A methionine set in the middle of a helical surface is the most distinctive residue of this site on cyclic pyranopterin monophosphate synthase from a Clostridia bacterium. Small hydrophobic side chains run alongside it, and charged ones ring the patch. The binder is a helical miniprotein of 63 residues. All the structures and binding effects described here come from calculation, and nothing has been measured.

Target sequence: MSSLTHFDETGRARMVNVGGKHDTQRVAVAEGEILMKPETIQLIKSGEIAKGDVLAVAQVAGIMAAKETNRLIPMCHPLLLEGVKMSFEIEEVNNRVIARAEISLTGKTGVEMEAMTGVSIALLTIYDMCKAVDKEMTITGIKLTKKTGGKSGTFIRGGDK

Starting binder sequence: MSPYDSPEILKQLKAIVQRQAKRQGKSPDPELITKDEAIDFIDKSKDLTDSAKELLKRVIRNA

Here is the predicted structure of the unmutated complex.
Amino acid sequence: MSSLTHFDETGRARMVNVGGKHDTQRVAVAEGEILMKPETIQLIKSGEIAKGDVLAVAQVAGIMAAKETNRLIPMCHPLLLEGVKMSFEIEEVNNRVIARAEISLTGKTGVEMEAMTGVSIALLTIYDMCKAVDKEMTITGIKLTKKTGGKSGTFIRGGDK
Amino acid sequence: MSPYDSPEILKQLKAIVQRQAKRQGKSPDPELITKDEAIDFIDKSKDLTDSAKELLKRVIRNA
């Protein structure tokens, strides 16, 4: 069987076409970072009333952007996301905030773009809220780190070894 | 189901509104605050950027 990827236990080929795709649980994880001055990190970390809102607002923005990706990225279809998790790590040693989005649904379409969009907008929101005190912040390293549930199996960044 | 029905978003909205209310000298019950009250606390914030205010107000209106 040449156009088919699978044989059953009897050696009979099974045709798997696009229209026969099954719903699976699909997960995508993206990460990115914003580099900033040490003083800016301390303002975020202190968690005082104004600075305590930076990451909370960024989380709202990132989650909404992931859910609204079809309005931002051409050719993405609307999806009903089942899990949307947005988290941040303040890394003082490297003067950065790392944003991570984990997106999941049960369906036929992966959610990589939703994860990437969520991270992107969360980091831009951190930029917006901190730009009055730090004009030299750099958003970098936005990338897919994990994807599961697709036909090709699990992707984990850095797993090429 | 509305994209604004996320438990995570609701949790953060309540927390943000409470912090803004506290900075404005108020202590509303997070379970009883109305949308109009929440929007007013956000709108009167001296610490949020204009774009953050517009995002948060839009999310509250559509929740």
């Amino acid at each position: 069987m040449s156009s088919l990827t699978h044989f059953d236990e009897t050696g009979r080929a099974r045709m798997v076409n696009v229209g026969g795709k099954h719903d699976t649980q699909r997960v995508a994880v993206a990460e990115g970072e914003i580099l900033m001055k040490p003083e800016t990190i301390q303002l975020i970390k202190s968690g005082e009333i104004a600075k305590g809102d930076v990451l909370a607002v960024a989380q709202v923005a990132g989650i909404m952007a992931a859910k609204e990706t079809n309005r931002l990225i051409p050719m993405c279809h609307p999806l009903l996301l089942e899990g949307v998790k947005m988290s941040f790590e303040i890394e003082e040693v490297n003067n950065r905030v790392i944003a991570r989005a984990e997106i999941s649904l049960t369906g036929k379409t992966g959610v990589e773009m939703e994860a990437m969009t969520g991270v992107s907008i969360a980091l831009l929101t951190i930029y917006d809220m901190c730009k009055a005190v730090d004009k030299e912040m750099t958003i970098t390293g936005i990338k897919l780190t994990k994807k599961t549930g697709g036909k090709s199996g699990t992707f984990i960044r850095g797993g090429d070894k | 189901m509305s994209p604004y029905d996320s438990p995570e978003i609701l949790k953060q909205l309540k927390a943000i509104v409470q912090r803004q209310a506290k900075r404005q000298g108020k202590s509303p019950d997070p379970e009883l605050i109305t949308k109009d009250e929440a929007i007013d606390f956000i709108d009167k914030s001296k610490d949020l950027t204009d774009s953050a205010k517009e995002l948060l107000k839009r999310v509250i209106r559509n929740a």

That methionine is the target's M64, met by the binder's Y4, I9 and V59. The binder's first helix runs along target I63, Q59, A56, V57 and D53, while its third helix and the preceding loop reach target A61, E68, D128 and M129. Changes always refer to the binder, and each variant is built on, and compared with, the best design so far, the working design.

The first variant, S6→D with A15→G, is predicted to be advantageous. In the binder's N-terminal loop, serine only grazes target I63 and K67, whereas aspartate lies against K67 and forms a salt bridge. Binder E8 also settles onto target Q59 and I63, hydrogen bonding to the glutamine. Position 15 makes no steady contact either way, so the new charge pair is the likelier cause. Both changes are kept.

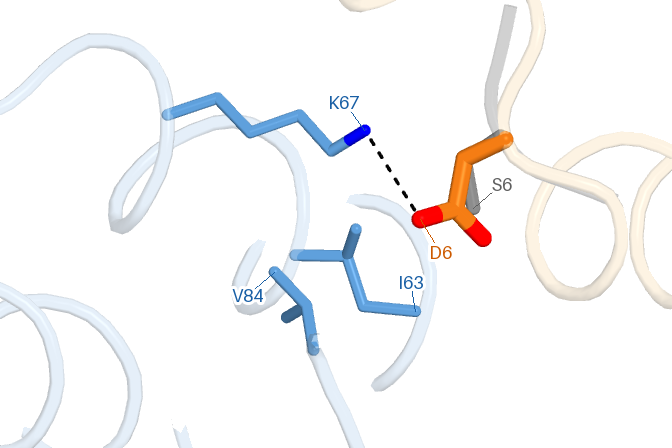
S6→D beside target I63 and K67, with the old side chain gray, the new one orange and target residues blue. Only one of the repeated predictions is pictured each time, with dashes for its possible hydrogen bonds; only those that persist from model to model count as bonds in the text.

With E8→F and V59→N, predicted affinity falls sharply. Phenylalanine in the first helix still touches target Q59 but loses the hydrogen bond and the contact with I63. Asparagine in the third helix remains against target M64, putting an amide where valine offered a nonpolar surface. Either mismatch could be costly, and neither change is kept.

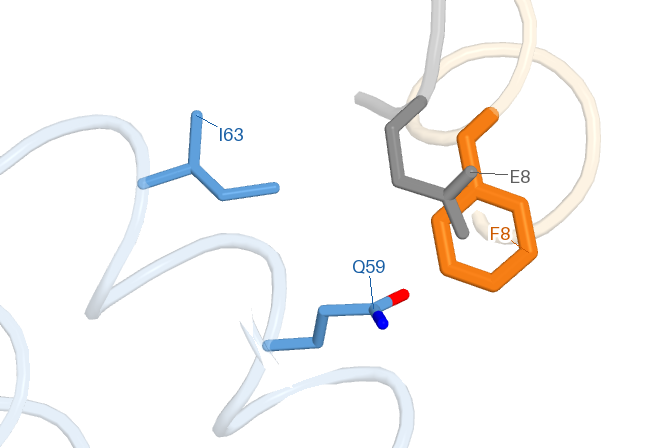
E8→F with target Q59 and I63.

R23→Y together with L56→F is computed to be strongly unfavorable. In the working design, R23 in the first helix forms a salt bridge with target D53, and L56 in the third brushes target V57 and V60. The variant has no reliable placement on the target, so its contacts cannot be read; the rings may simply be too bulky.

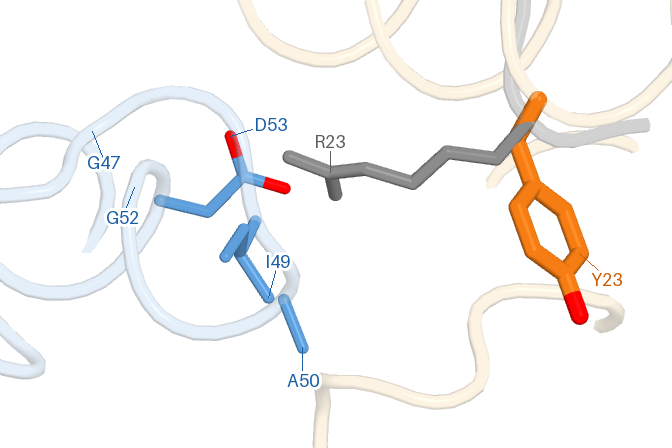
R23→Y laid onto the earlier pose, near target I49, A50 and D53.

Pairing Q20→L with R23→Y is predicted to be severely damaging, and the binding geometry is uncertain. Both original residues engage target D53, the glutamine through a hydrogen bond. Leucine cannot donate one and tyrosine has no positive charge, which plausibly leaves the carboxylate short of partners.

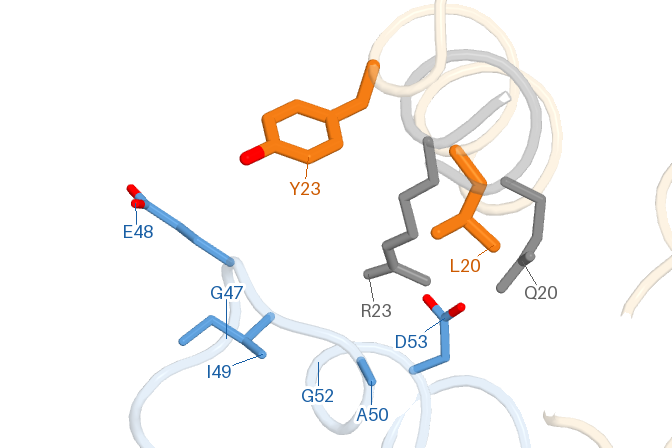
Q20→L and R23→Y laid onto the earlier pose, around target G52 and D53.

Computed binding goes far down with I16→A, R19→A and R58→E, and no dependable complex emerges. The alanines trim the isoleucine that covers target A56 and V57 and the arginine that pairs with target D53. In the third helix, glutamate would face target E68, turning a salt bridge into repulsion. Any of these could account for the loss.

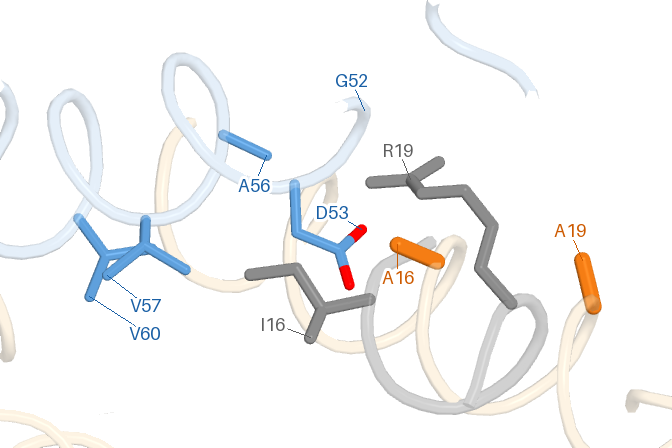
I16→A and R19→A laid onto the earlier pose, opposite target D53, A56 and V57.

The combination E8→A, T49→I and L56→I is predicted to diminish binding greatly, leaving the binder's position unresolved. Alanine cannot reproduce the hydrogen bond from E8 to target Q59. Binder T49, in the loop before the third helix, hydrogen bonds to target D128 and rests against M129; isoleucine keeps the branching but lacks the hydroxyl. These polar losses seem likelier culprits than the swap at the lightly engaged position 56.

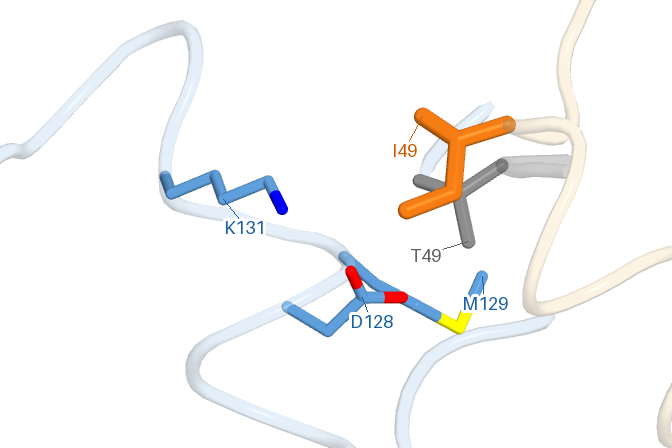
T49→I laid onto the earlier pose, beside target D128 and M129.

For Y4→F, I16→Q, R19→K and R58→I, predicted affinity drops steeply, without a trustworthy model of the complex. Phenylalanine could in principle still cover target M64, and lysine retains a charge for target D53. The harsher changes are probably glutamine against the nonpolar target A56 and V57, and isoleucine in place of the bridge to target E68.

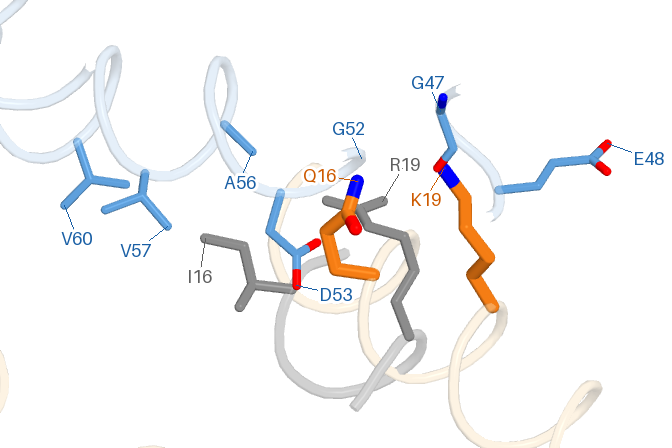
I16→Q and R19→K laid onto the earlier pose, facing target D53, A56 and V57.

Y4→F, D6→E, R19→V and Q20→V are together computed to be highly unfavorable. The arrangement of the two proteins is unclear. The first two changes are chemically mild, but the valines can supply neither the salt bridge nor the hydrogen bond that R19 and Q20 give target D53, a likely source of the damage.

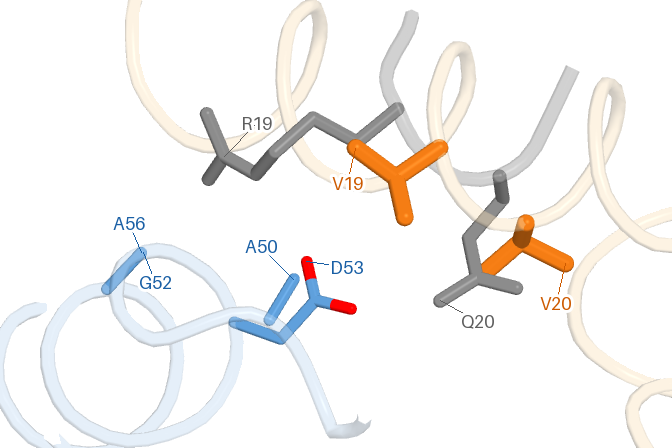
R19→V and Q20→V with target G52, D53 and A56.

Combining Q20→V with T49→F is predicted to be very damaging. Here the contacts can be read: valine hardly reaches target D53, and phenylalanine lies against target D128 and M129 without the threonine's hydrogen bond. Binder E8 loses target Q59 and binder Q12 loses A56, although Y4 gains a hydrogen bond to target E68. Nonpolar contact seems a poor substitute for hydrogen bonding at these aspartates.

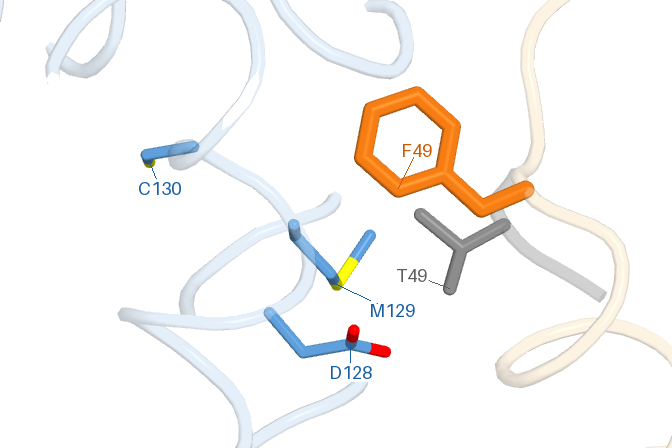
T49→F against target D128 and M129.

Computed binding goes down heavily with I33→L, S51→G and R58→M. Loop position 33 stays clear of the target. In the third helix, glycine gives up the serine's hydrogen bond to target D128, while methionine loses the salt bridge to target E68 and only skims M64. Binder P3 also loses its backbone hydrogen bond to target K67. Added contacts with target M64, I49 and M129 apparently do not compensate.

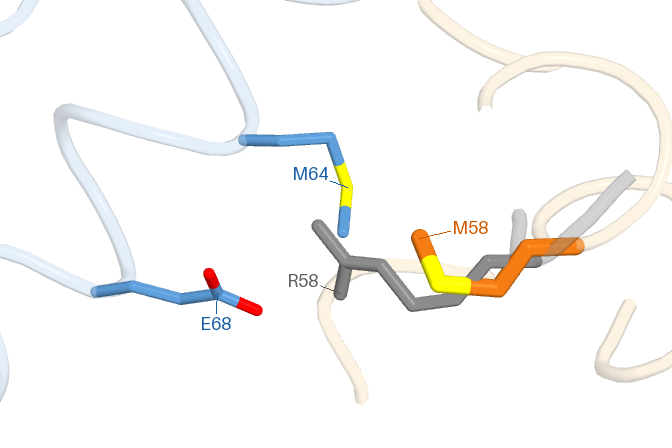
R58→M near target M64 and E68.

The variant carrying I16→S, R23→Y, L48→F and T49→I is computed to be deeply unfavorable and finds no well-defined position. Serine would shrink the cover over target A56 and V57, and the changes at 23 and 49 would remove polar links to target D53 and D128. Binder L48, a loop residue in light contact with target D53, V57 and M129, grows bulkier. Their effects cannot be separated.

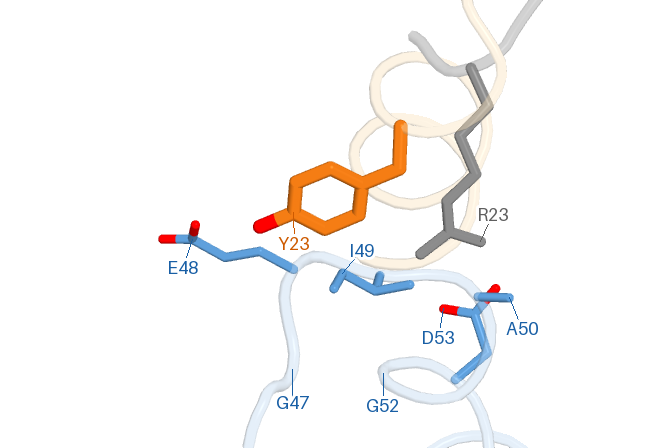
R23→Y laid onto the earlier pose, alongside target I49, G52 and D53.

With L10→Q, R23→M and E54→G, predicted affinity rises. Positions 10 and 54 make no steady target contact before or after. Methionine surrenders the salt bridge to target D53 and just brushes target I49, but binder R19 now lies against target G52 and hydrogen bonds to the backbone of target I49. Binder I9 adds a contact with target V60, while E8 loses its hydrogen bond to target Q59.

The gain may come from this resettling. It also suggests that the charge at 23 is dispensable, so the earlier tyrosine variants may have suffered from ring shape or from their companion changes. All three changes enter the working design.

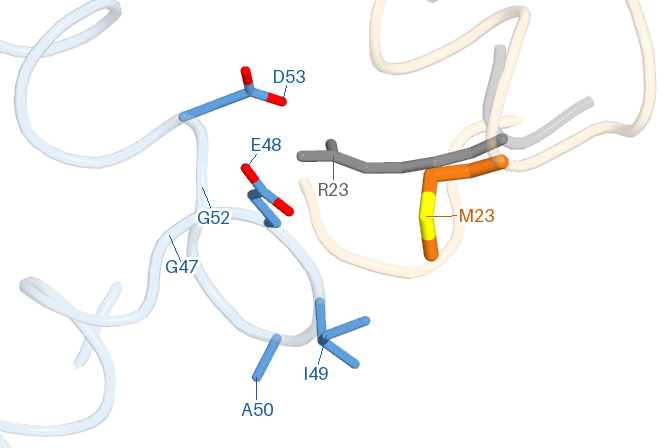
R23→M near target I49, G52 and D53.

D5→F, I9→V and R58→M are predicted to diminish binding. Loop position 5 makes no steady contact as either residue. Valine in the first helix keeps target V60 and I63 but loses M64. Methionine at 58 escapes a nearby like charge, target R71, yet again forfeits the bridge to E68. That lost bridge is shared with the earlier R58→M variant, making it a reasonable suspect. The working design stays as it is.

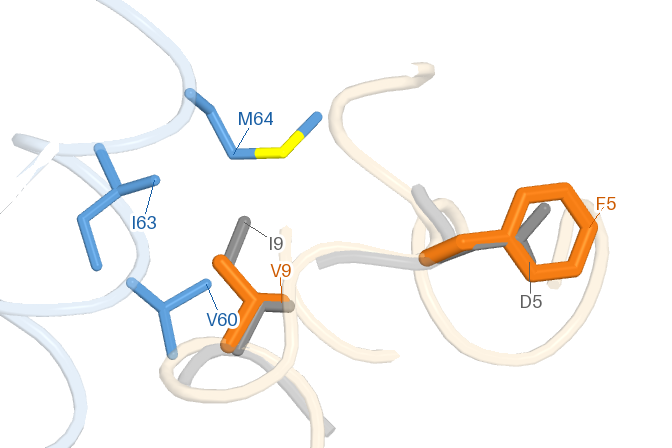
I9→V and D5→F, with target V60, I63 and M64.

Predicted affinity plunges with P3→D, Q12→I, I16→N and M23→E, and the model cannot place the binder with assurance. Binder P3 had rested against target M64 and K67, and Q12 had touched target A56 and hydrogen bonded to Q59. The variant removes that amide, puts another over the nonpolar target A56 and V57, and brings an acid toward target D53, all plausible liabilities.

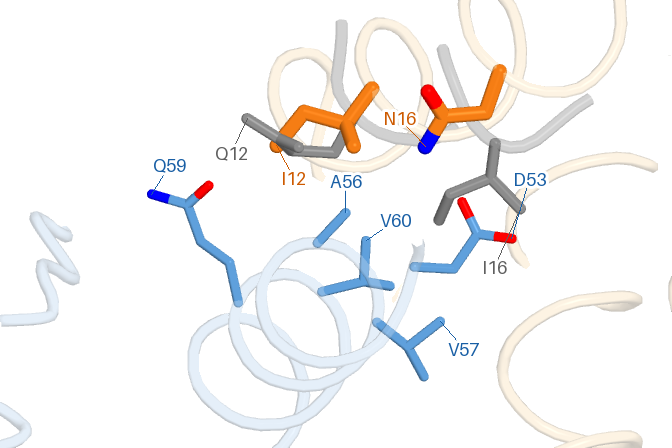
Q12→I and I16→N laid onto the earlier pose, along target A56, V57 and Q59.

D6→Y with I16→N is predicted to be seriously damaging, with no convincing bound structure. Tyrosine cannot make the salt bridge to target K67, and asparagine is a poor match for the surface that isoleucine covers across target D53, A56 and V57. Every replacement of I16 so far accompanies a large loss, though none is tested alone.

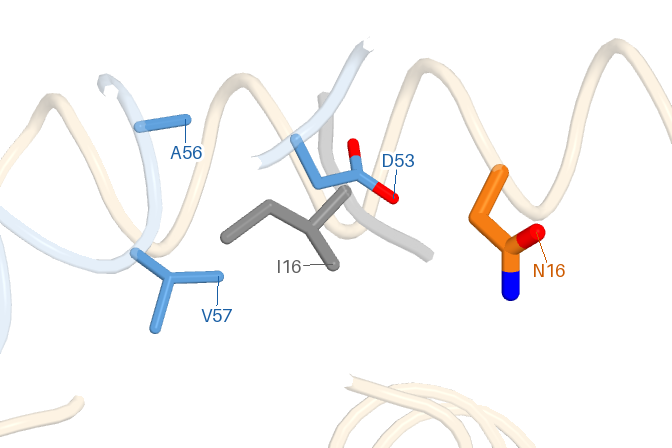
I16→N laid onto the earlier pose, opposite target D53, A56 and V57.

Together, M23→Y, D47→E and S51→R send computed binding far down and leave the docking in doubt. Binder D47, in a loop, already sits near the like-charged target D53, and glutamate keeps that charge on a longer arm. Binder S51 by now only grazes target D128; arginine suits it electrostatically but may not fit. The tyrosine adds a ring where methionine lightly met target I49.

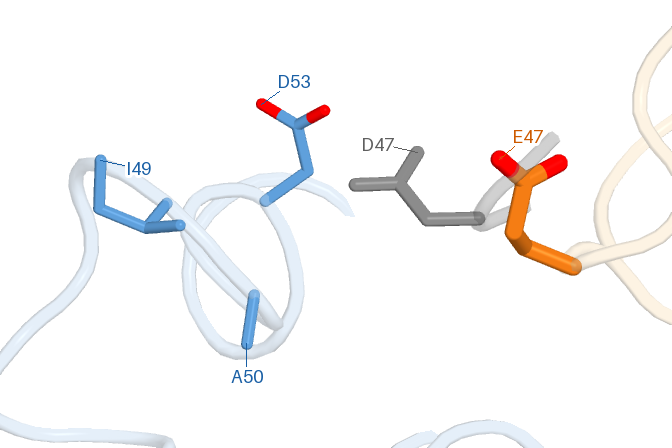
D47→E laid onto the earlier pose, near target I49, A50 and D53.

R19→L plus L56→F is computed to be markedly unfavorable, and no secure pose results. Leucine can offer neither the arginine's salt bridge to target D53 nor its hydrogen bond to the target backbone at I49. Phenylalanine may also crowd target V57 and V60, which L56 only brushes.

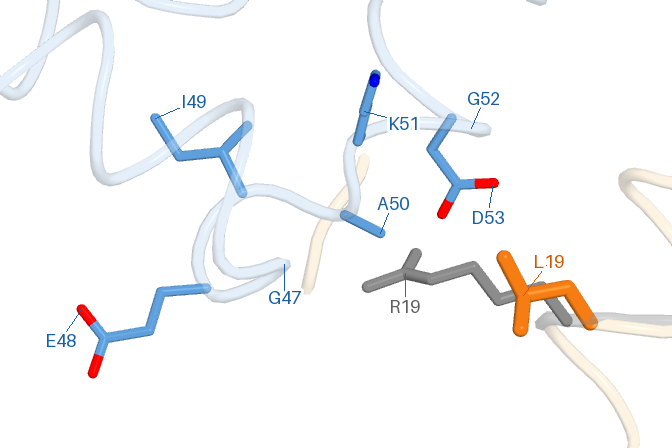
R19→L with target I49, G52 and D53.

Changing P3→D and D6→Y is predicted to diminish binding drastically, and the interface is left undefined. The N-terminal loop gives up both the proline that lies against target M64 and K67 and the aspartate that pairs with K67. An acid at position 3 apparently cannot stand in for the pair, which suggests that placement matters as well as charge.

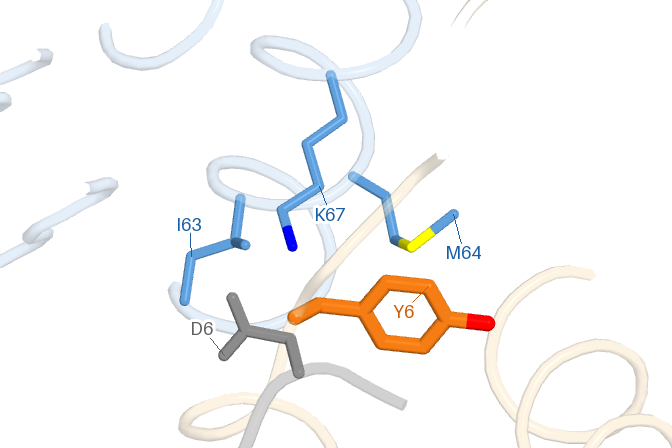
D6→Y laid onto the earlier pose, beside target I63, M64 and K67.

The set I9→V, S27→T, D40→G and D47→T is predicted to boost binding. Positions 27 and 40 have no steady target contact. Valine this time holds target I63 and M64 and lets go of V60. Threonine at 47 removes the negative charge near target D53 and lightly touches target A50 and M129. Binder R58 is no longer close to target R71, though R19 loses its hydrogen bond to the target backbone. Relief of repulsion is a plausible explanation, while I9→V, seen in both a loss and a gain, may be merely tolerated. All four changes are kept.

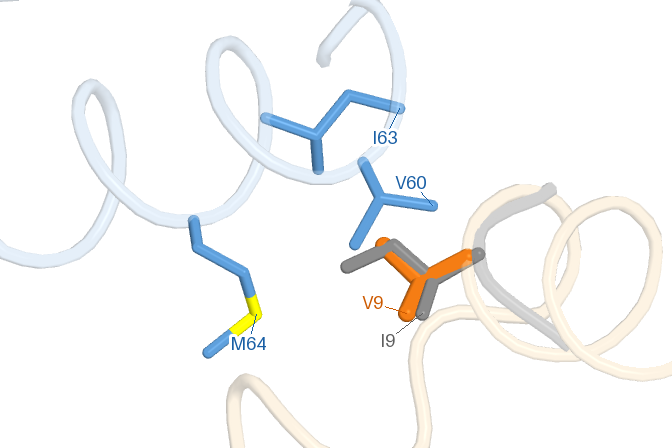
I9→V against target V60, I63 and M64.

This last variant is the best of the run. It carries S6→D, I9→V, L10→Q, A15→G, R23→M, S27→T, D40→G, D47→T and E54→G. Its modelled interface is confident, with binder E8 again hydrogen bonded to target Q59, and its predicted binding is far better than that of the starting design.

Final binder sequence: MSPYDDPEVQKQLKGIVQRQAKMQGKTPDPELITKDEAIGFIDKSKTLTDSAKGLLKRVIRNA

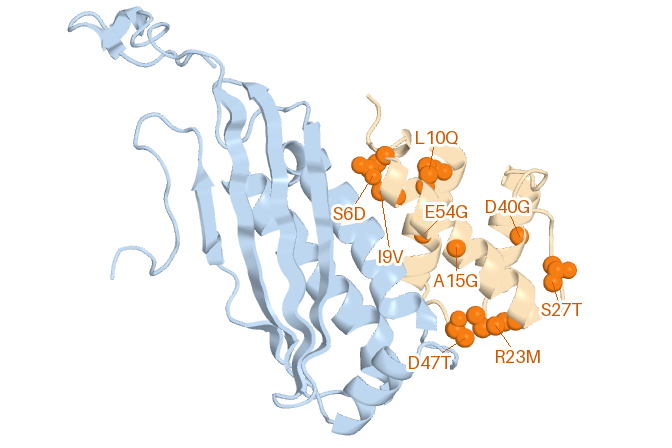
The whole final complex, with the target pale blue, the binder pale orange and side chains that differ from the start as orange spheres.

The predictions favor a nonpolar center bordered by well-placed polar partners, although changes always came in groups and the role of each position remains an inference. In the center, binder Y4, V9 and V59 cover target M64, binder L55 meets target V60 and A61, and binder I16 covers target A56 and V57. These positions appear to need hydrophobic surface, with either valine or isoleucine serving at 9.

Around the rim, the favored binder has an aspartate at 6 and a proline at 3 for target K67, an arginine at 58 for target E68, and an arginine at 19 with a glutamine at 20 for target D53. Binder E8 and Q12 supply hydrogen bonds to target Q59, and the hydroxyl of binder T49 serves target D128. Methionine at 23 and a small neutral residue at 47 suit the edge of the site.

The predictions disfavor small or polar residues at binder position 16, nonpolar replacements at 19, 20, 49 and 58, aromatic rings at 6, 23 and 56, and acidic side chains close to target D53 or E68.